A binder for this site on the bacterial large ribosomal subunit protein uL18 had to accommodate a surface crowded with positive charge. Arginines and lysines lay among histidines, tyrosines and a few aliphatic side chains, spread over helices, strands and loops. Such a surface offers both salt bridges and nonpolar contact, but any polar group buried against it must be compensated for the water it gives up.

The target sequence was: MLSRNEKRKKIHRRIRKKISGTKERPRLSVYRSNGEIYGQVIDDVQGHTLLSVSSRTMKELKGTKTEKSKEVGKSLGKMAADKGITSVVFDRGGYLYHGRVKAFAEGAREGGLQF

The starting binder, a 94-residue miniprotein, was: QSEYDKMKDVLEKVIEYMSEPMALQVYDVLMEGEEIKDPKKVLKKLSKDTIDDLIENIEDVLGAAAEGEDYEPSFDDDELKMLKKVRKILKKLQ

All structures here were computed, and the outcomes reflect predictions rather than measured affinities. Each candidate was built on the current lead, initially the starting binder, and compared with it.

Carrying E12L, the binder was predicted to bind less well than the current lead. E12, in the binder's first helix, had formed a salt bridge with the target's K7, whereas leucine kept no consistent contact. The bridge from binder E67 to target K102 also disappeared. Leucine cannot pair with a lysine's charge and apparently found nothing nonpolar in exchange, so E12 stayed.

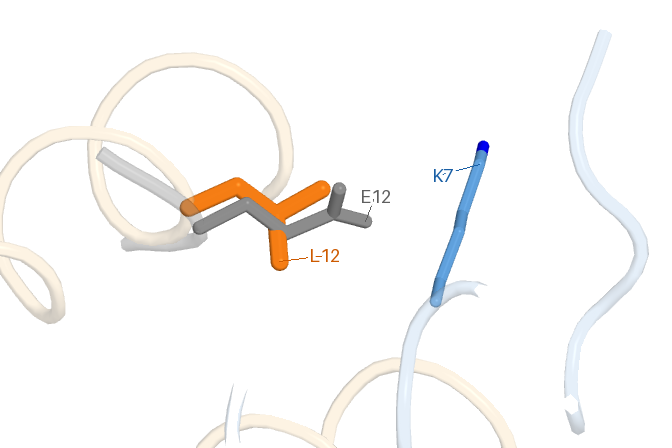
E12L beside the target's K7, with the old side chain in gray, the new one in orange and target residues in blue. Dashes in these pictures mark polar contacts in a single prediction; the text goes by what most predictions agree on, which may be fewer bonds.

With E16L, the current lead remained the better predicted binder. E16, also in the first helix, had only grazed the target's R14, R16 and G94, yet the leucine variant could not be placed reliably on the target. An acid may have suited those nearby arginines, though such light contacts did not establish the cause.

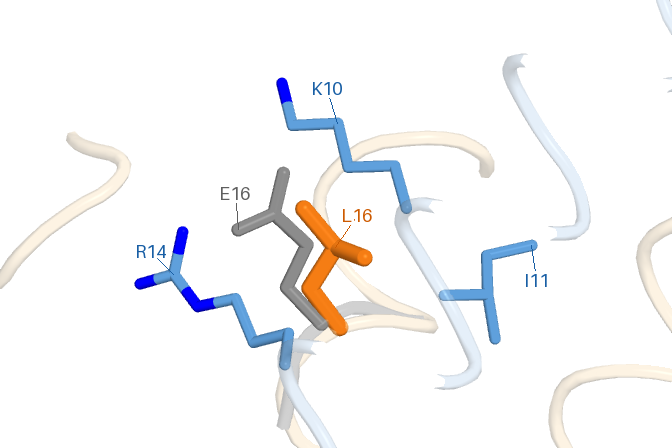
E16L with the target's K10, I11 and R14.

For E56W, predicted binding fell sharply. From the binder's fourth helix, E56 had lain against the target's R32 and formed salt bridges with both R32 and R100. With tryptophan there was no dependable model of the complex. Replacing a carboxylate shared between arginines with a bulky, neutral ring probably removed an anchor, and the substitution was dropped.

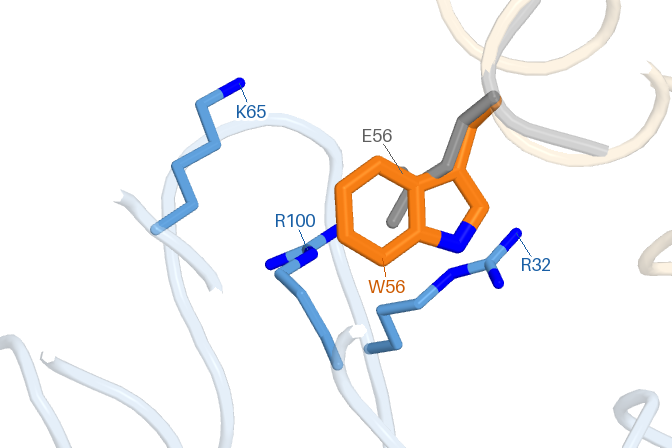
E56W, overlaid on the earlier design's pose, with the target's R32, K65 and R100.

Carrying Y27F, the binder improved in predicted binding and became the current lead. Y27, in the second helix, had rested against the target's R4, K7, R8 and I11 while hydrogen bonding to the backbone of R4. Phenylalanine gave up that bond but kept all the packing. Arginine and lysine have long hydrocarbon stems, and together with I11 these offered a largely nonpolar seat. The hydroxyl may have cost more to desolvate than its bond repaid.

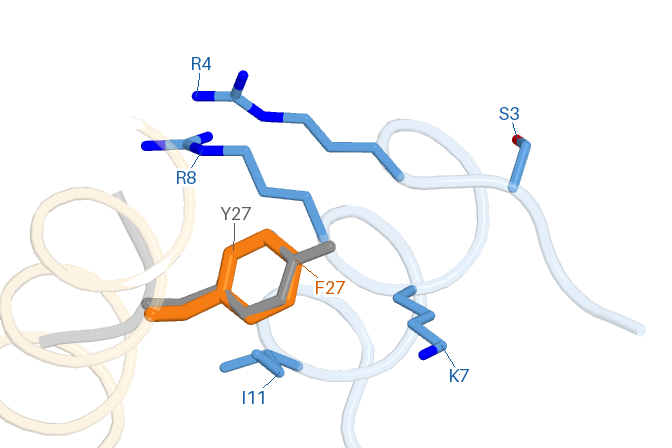
Y27F with the target's S3, R4, K7, R8 and I11.

The G63S candidate roughly matched the current lead as a predicted binder. Glycine in the fourth helix had hardly reached the target's H98, while serine both leaned on it and hydrogen bonded to it. Other contacts shifted too: binder E20 gained contact with target I15, for example, while binder E67 lost its bridge to K102. Gains and losses may have cancelled, and G63 was retained.

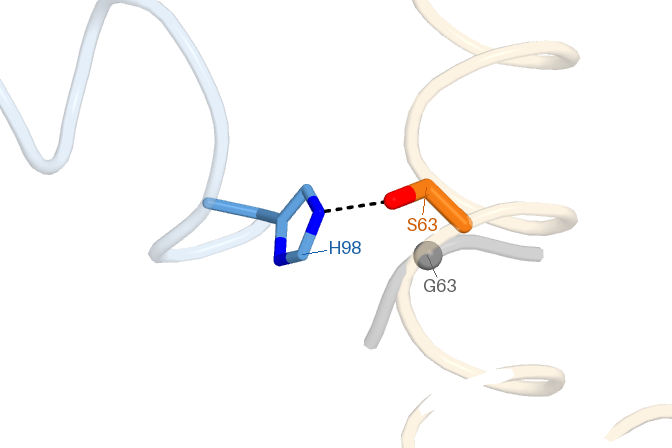
G63S beside the target's H98.

With M18F, predicted binding dropped steeply. M18, in the loop after the binder's first helix, had made a backbone hydrogen bond to the target's R14. Phenylalanine lost it and merely brushed the target's I15, G93 and G94. Binder E16 and E20 gained salt bridges to target R14 and R16, respectively, but the D49 backbone bond to target N34 and the E67 bridge to K102 were among the losses. Since any residue here could in principle make a backbone bond, the rigid ring had probably displaced the loop. Methionine stayed.

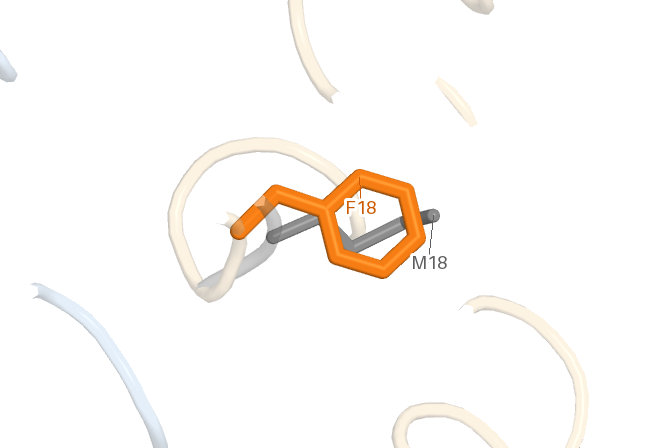
M18F, with no target residue close enough to be drawn.

Carrying V61F, the binder was predicted to be weaker than the current lead. Valine in the fourth helix had only skimmed the target's L96. Phenylalanine made fuller contact with it, and binder Y17 gained contact with target Y95. These additions did not explain the decline, although the larger ring may have strained the binder's own packing. It was not kept.

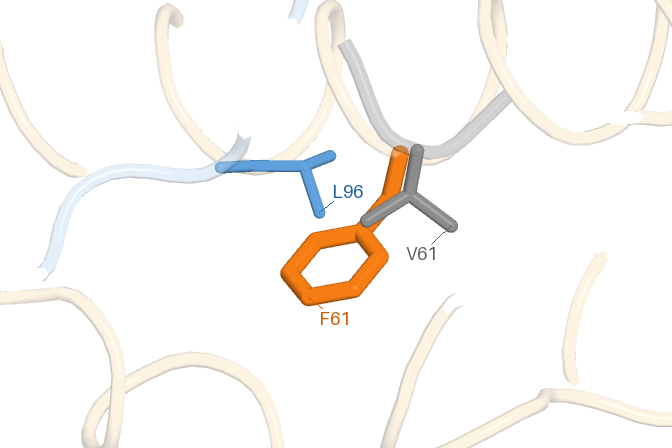
V61F beside the target's L96.

Against E12D, the current lead was again the better predicted binder. Aspartate preserved the charge but, being a methylene shorter, did not sustain the bridge to the target's K7. Binder D28 gained a bridge to target R4, while E16 lost a backbone bond to target R16. Taken with E12L, this suggested that position 12 needed both a negative charge and glutamate's reach.

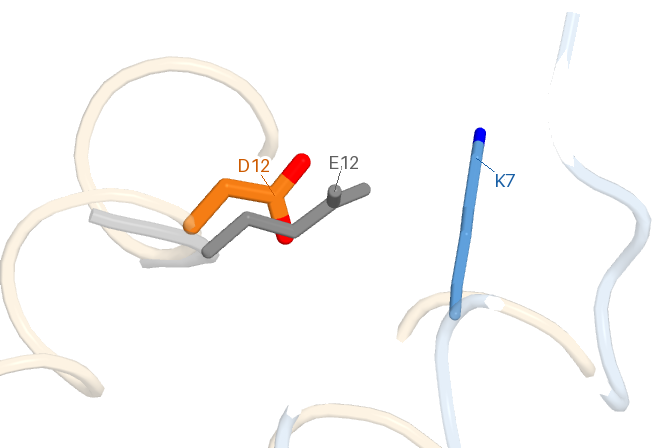
E12D beside the target's K7.

For S19N, predicted binding rose, and this candidate became the current lead, with Y27F carried along. Serine in the binder's loop had made no lasting contact. Asparagine settled against the target's Y31 and Y95 and hydrogen bonded to Y95 and the backbone of R32. Its longer, planar amide can both donate and accept hydrogen bonds, which seemed well suited to this aromatic but polar patch. That evidently outweighed losing the bonds from binder E16 to target R16 and from binder E69 to target H98.

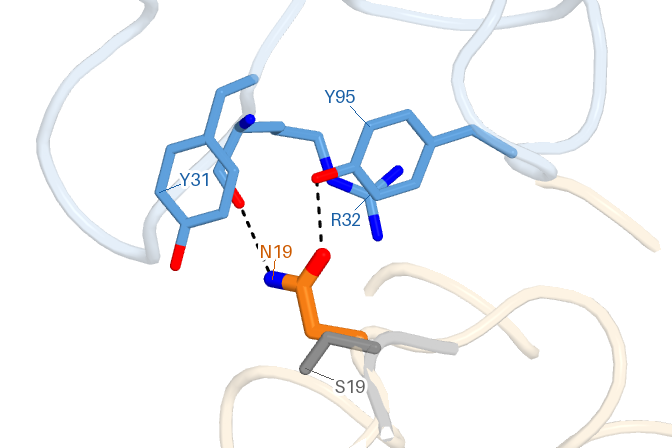
S19N with the target's Y31, R32 and Y95.

Carrying E16D/E34M/D60G, the binder was severely impaired in predicted binding. Position 16 stayed in marginal contact, and position 34, in the second helix, lost a faint touch on the target's R4. D60, in the fourth helix, had bridged to target R32 and lain against H98, whereas glycine scarcely reached L96 and H98. Binder E69 also lost its bridge to K102. D60G was the likeliest culprit, since it removed a charge pair and glycine tends to destabilize helices, but it was not tested alone. None of the three was kept.

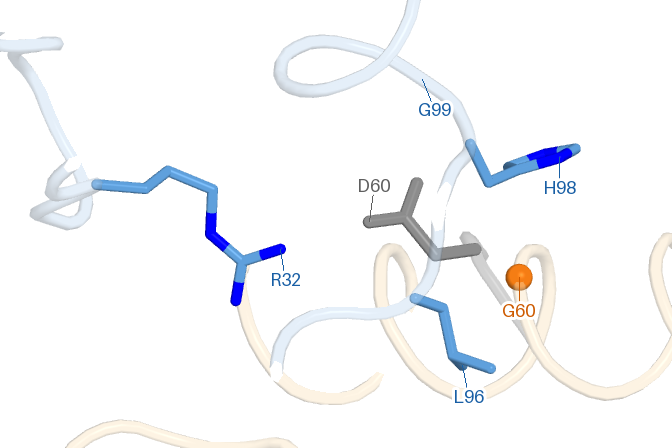
D60G with the target's R32, L96, H98 and G99.

The D52L candidate was about level with the current lead in predicted binding. Aspartate and leucine alike only grazed the target's N34 from the fourth helix, although neighbouring binder D53 gained a backbone hydrogen bond to N34. The charge at position 52 appeared dispensable, and the lead was unchanged.

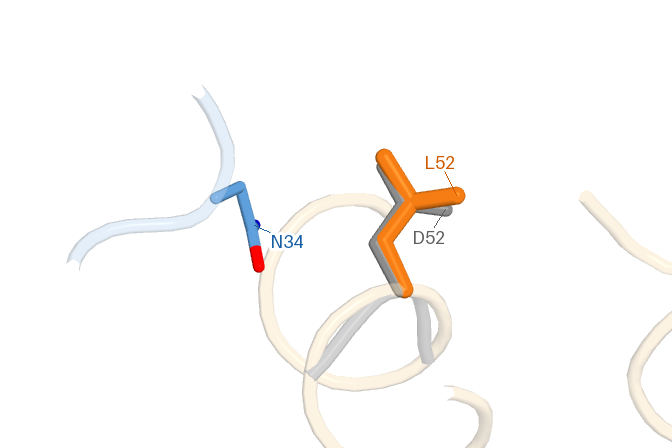
D52L beside the target's N34.

With E35K, predicted binding stayed essentially where it was. Neither side chain at this second-helix position engaged the target consistently, which probably explained why a charge reversal was tolerated even with so basic a partner. E35 remained.

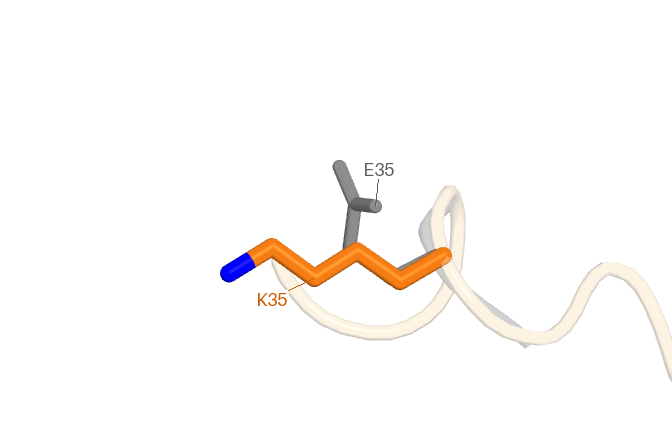
E35K, with no target residue near enough to be drawn.

Carrying I15Y/E56Q/A64L, the binder fell far below the current lead in predicted binding. Binder I15 had sat against target I11 and made a backbone bond to R14, E56 had bridged to R32 and R100, and A64 had fitted against L96 and H98. The variant gave no trustworthy arrangement on the target. Neutralizing position 56 echoed E56W, but the larger side chains at 15 and 64 could equally have crowded close contacts. The effects could not be separated, and all three were discarded.

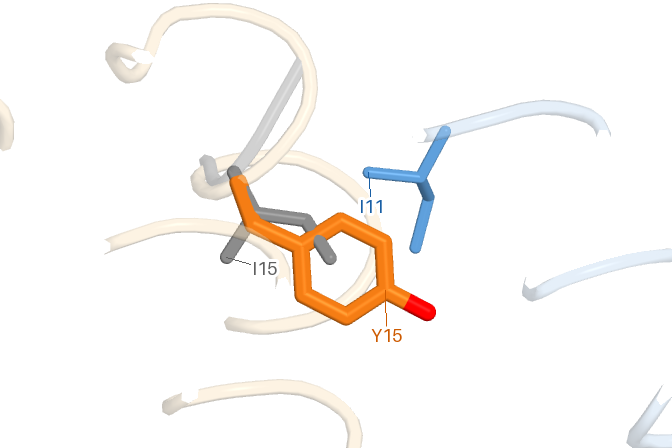
I15Y, overlaid on the earlier design's pose, beside the target's I11.

The I36D candidate was predicted to bind about as well as the current lead. Neither isoleucine nor aspartate, in the second helix, held any contact with the target. Extra negative charge without a partner seemed to offer little, and I36 stayed.

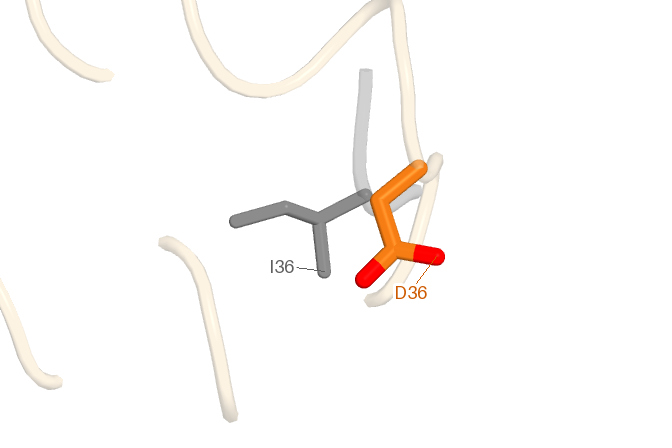
I36D, with no target residue close enough to be shown.

For P21E, predicted binding went down heavily. Neither residue made a stable target contact from this position early in the second helix. However, nearby binder N19 lost its packing and hydrogen bond with the target's Y95, along with its bond to the R32 backbone. Proline restricts the backbone and often favors the start of a helix, so it had probably held the preceding loop in position. It was retained.

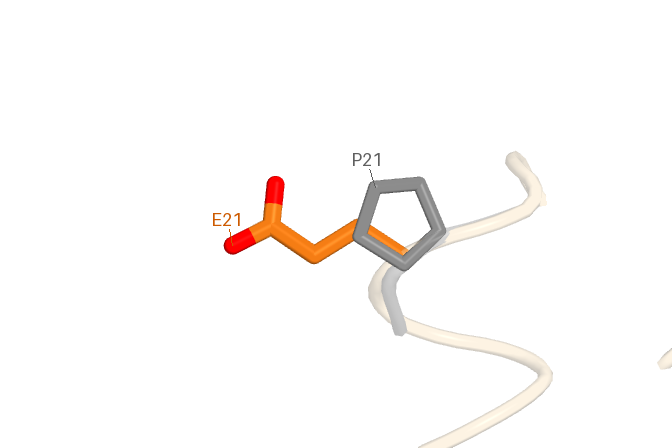
P21E, with no target residue within drawing range.

Carrying M22N/D52L/N57T, the binder improved in predicted binding and took over as the current lead. Position 22, in the second helix, lost a slight contact with the target's N34, while position 52 still just brushed that residue. Threonine at 57, in the fourth helix, preserved asparagine's hydrogen bond to target R32. Binder D53 gained a backbone bond to N34, but D52L alone had produced that without a clear benefit. The gain therefore probably involved M22N, N57T or the combination, and the contacts did not reveal which.

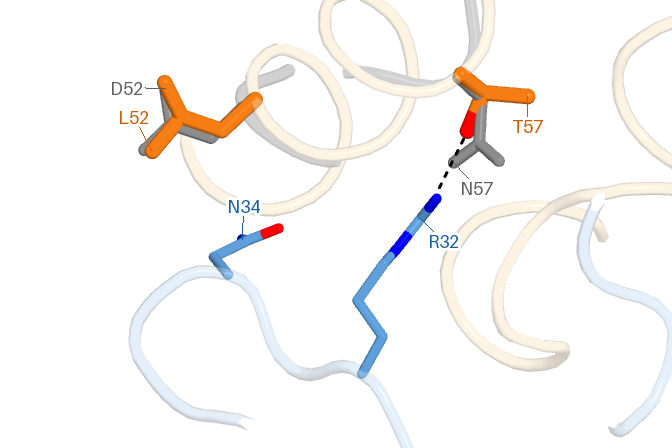
N57T and D52L with the target's R32 and N34.

That candidate, carrying S19N/M22N/Y27F/D52L/N57T, was the best overall, with a confidently modelled interface and far better predicted binding than the starting binder.

Its sequence was: QSEYDKMKDVLEKVIEYMNEPNALQVFDVLMEGEEIKDPKKVLKKLSKDTILDLIETIEDVLGAAAEGEDYEPSFDDDELKMLKKVRKILKKLQ

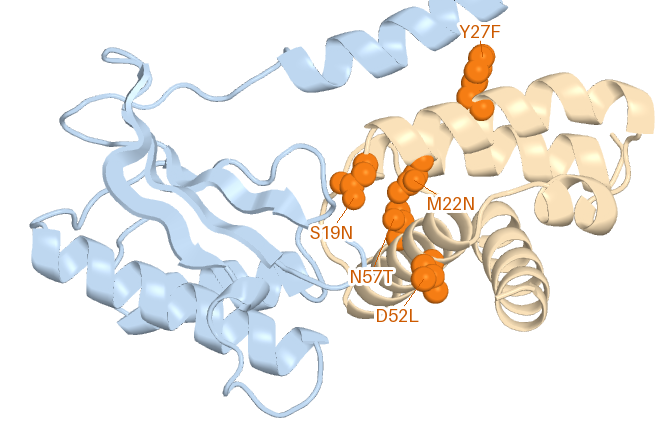
The final complex, with the target in pale blue, the binder in pale orange and the side chains that differ from the start as orange spheres.

For this target, the predictions favored acids placed within reach of particular basic residues: glutamate at binder position 12 for K7, and E56, accompanied by D53 and D60, for the region around R32 and R100. Binder D28 paired with target R8, and E67 and E69 with K102, though these were never substituted. Against the target's R4, K7, R8 and I11, phenylalanine was preferred to tyrosine at position 27, with binder L24 and M31 packing alongside. The patch formed by target Y31, R32 and Y95 favored asparagine at 19, apparently supported by the binder's M18 and P21, and position 57 hydrogen bonded to R32 as either asparagine or threonine.

The predictions argued against shortening or neutralizing E12, putting leucine at 16, introducing bulky rings at 18, 56 or 61, and replacing P21 with glutamate. Changes of charge at the peripheral binder positions 35, 36 and 52 made little difference on their own, and added contact was no guarantee of better predicted binding.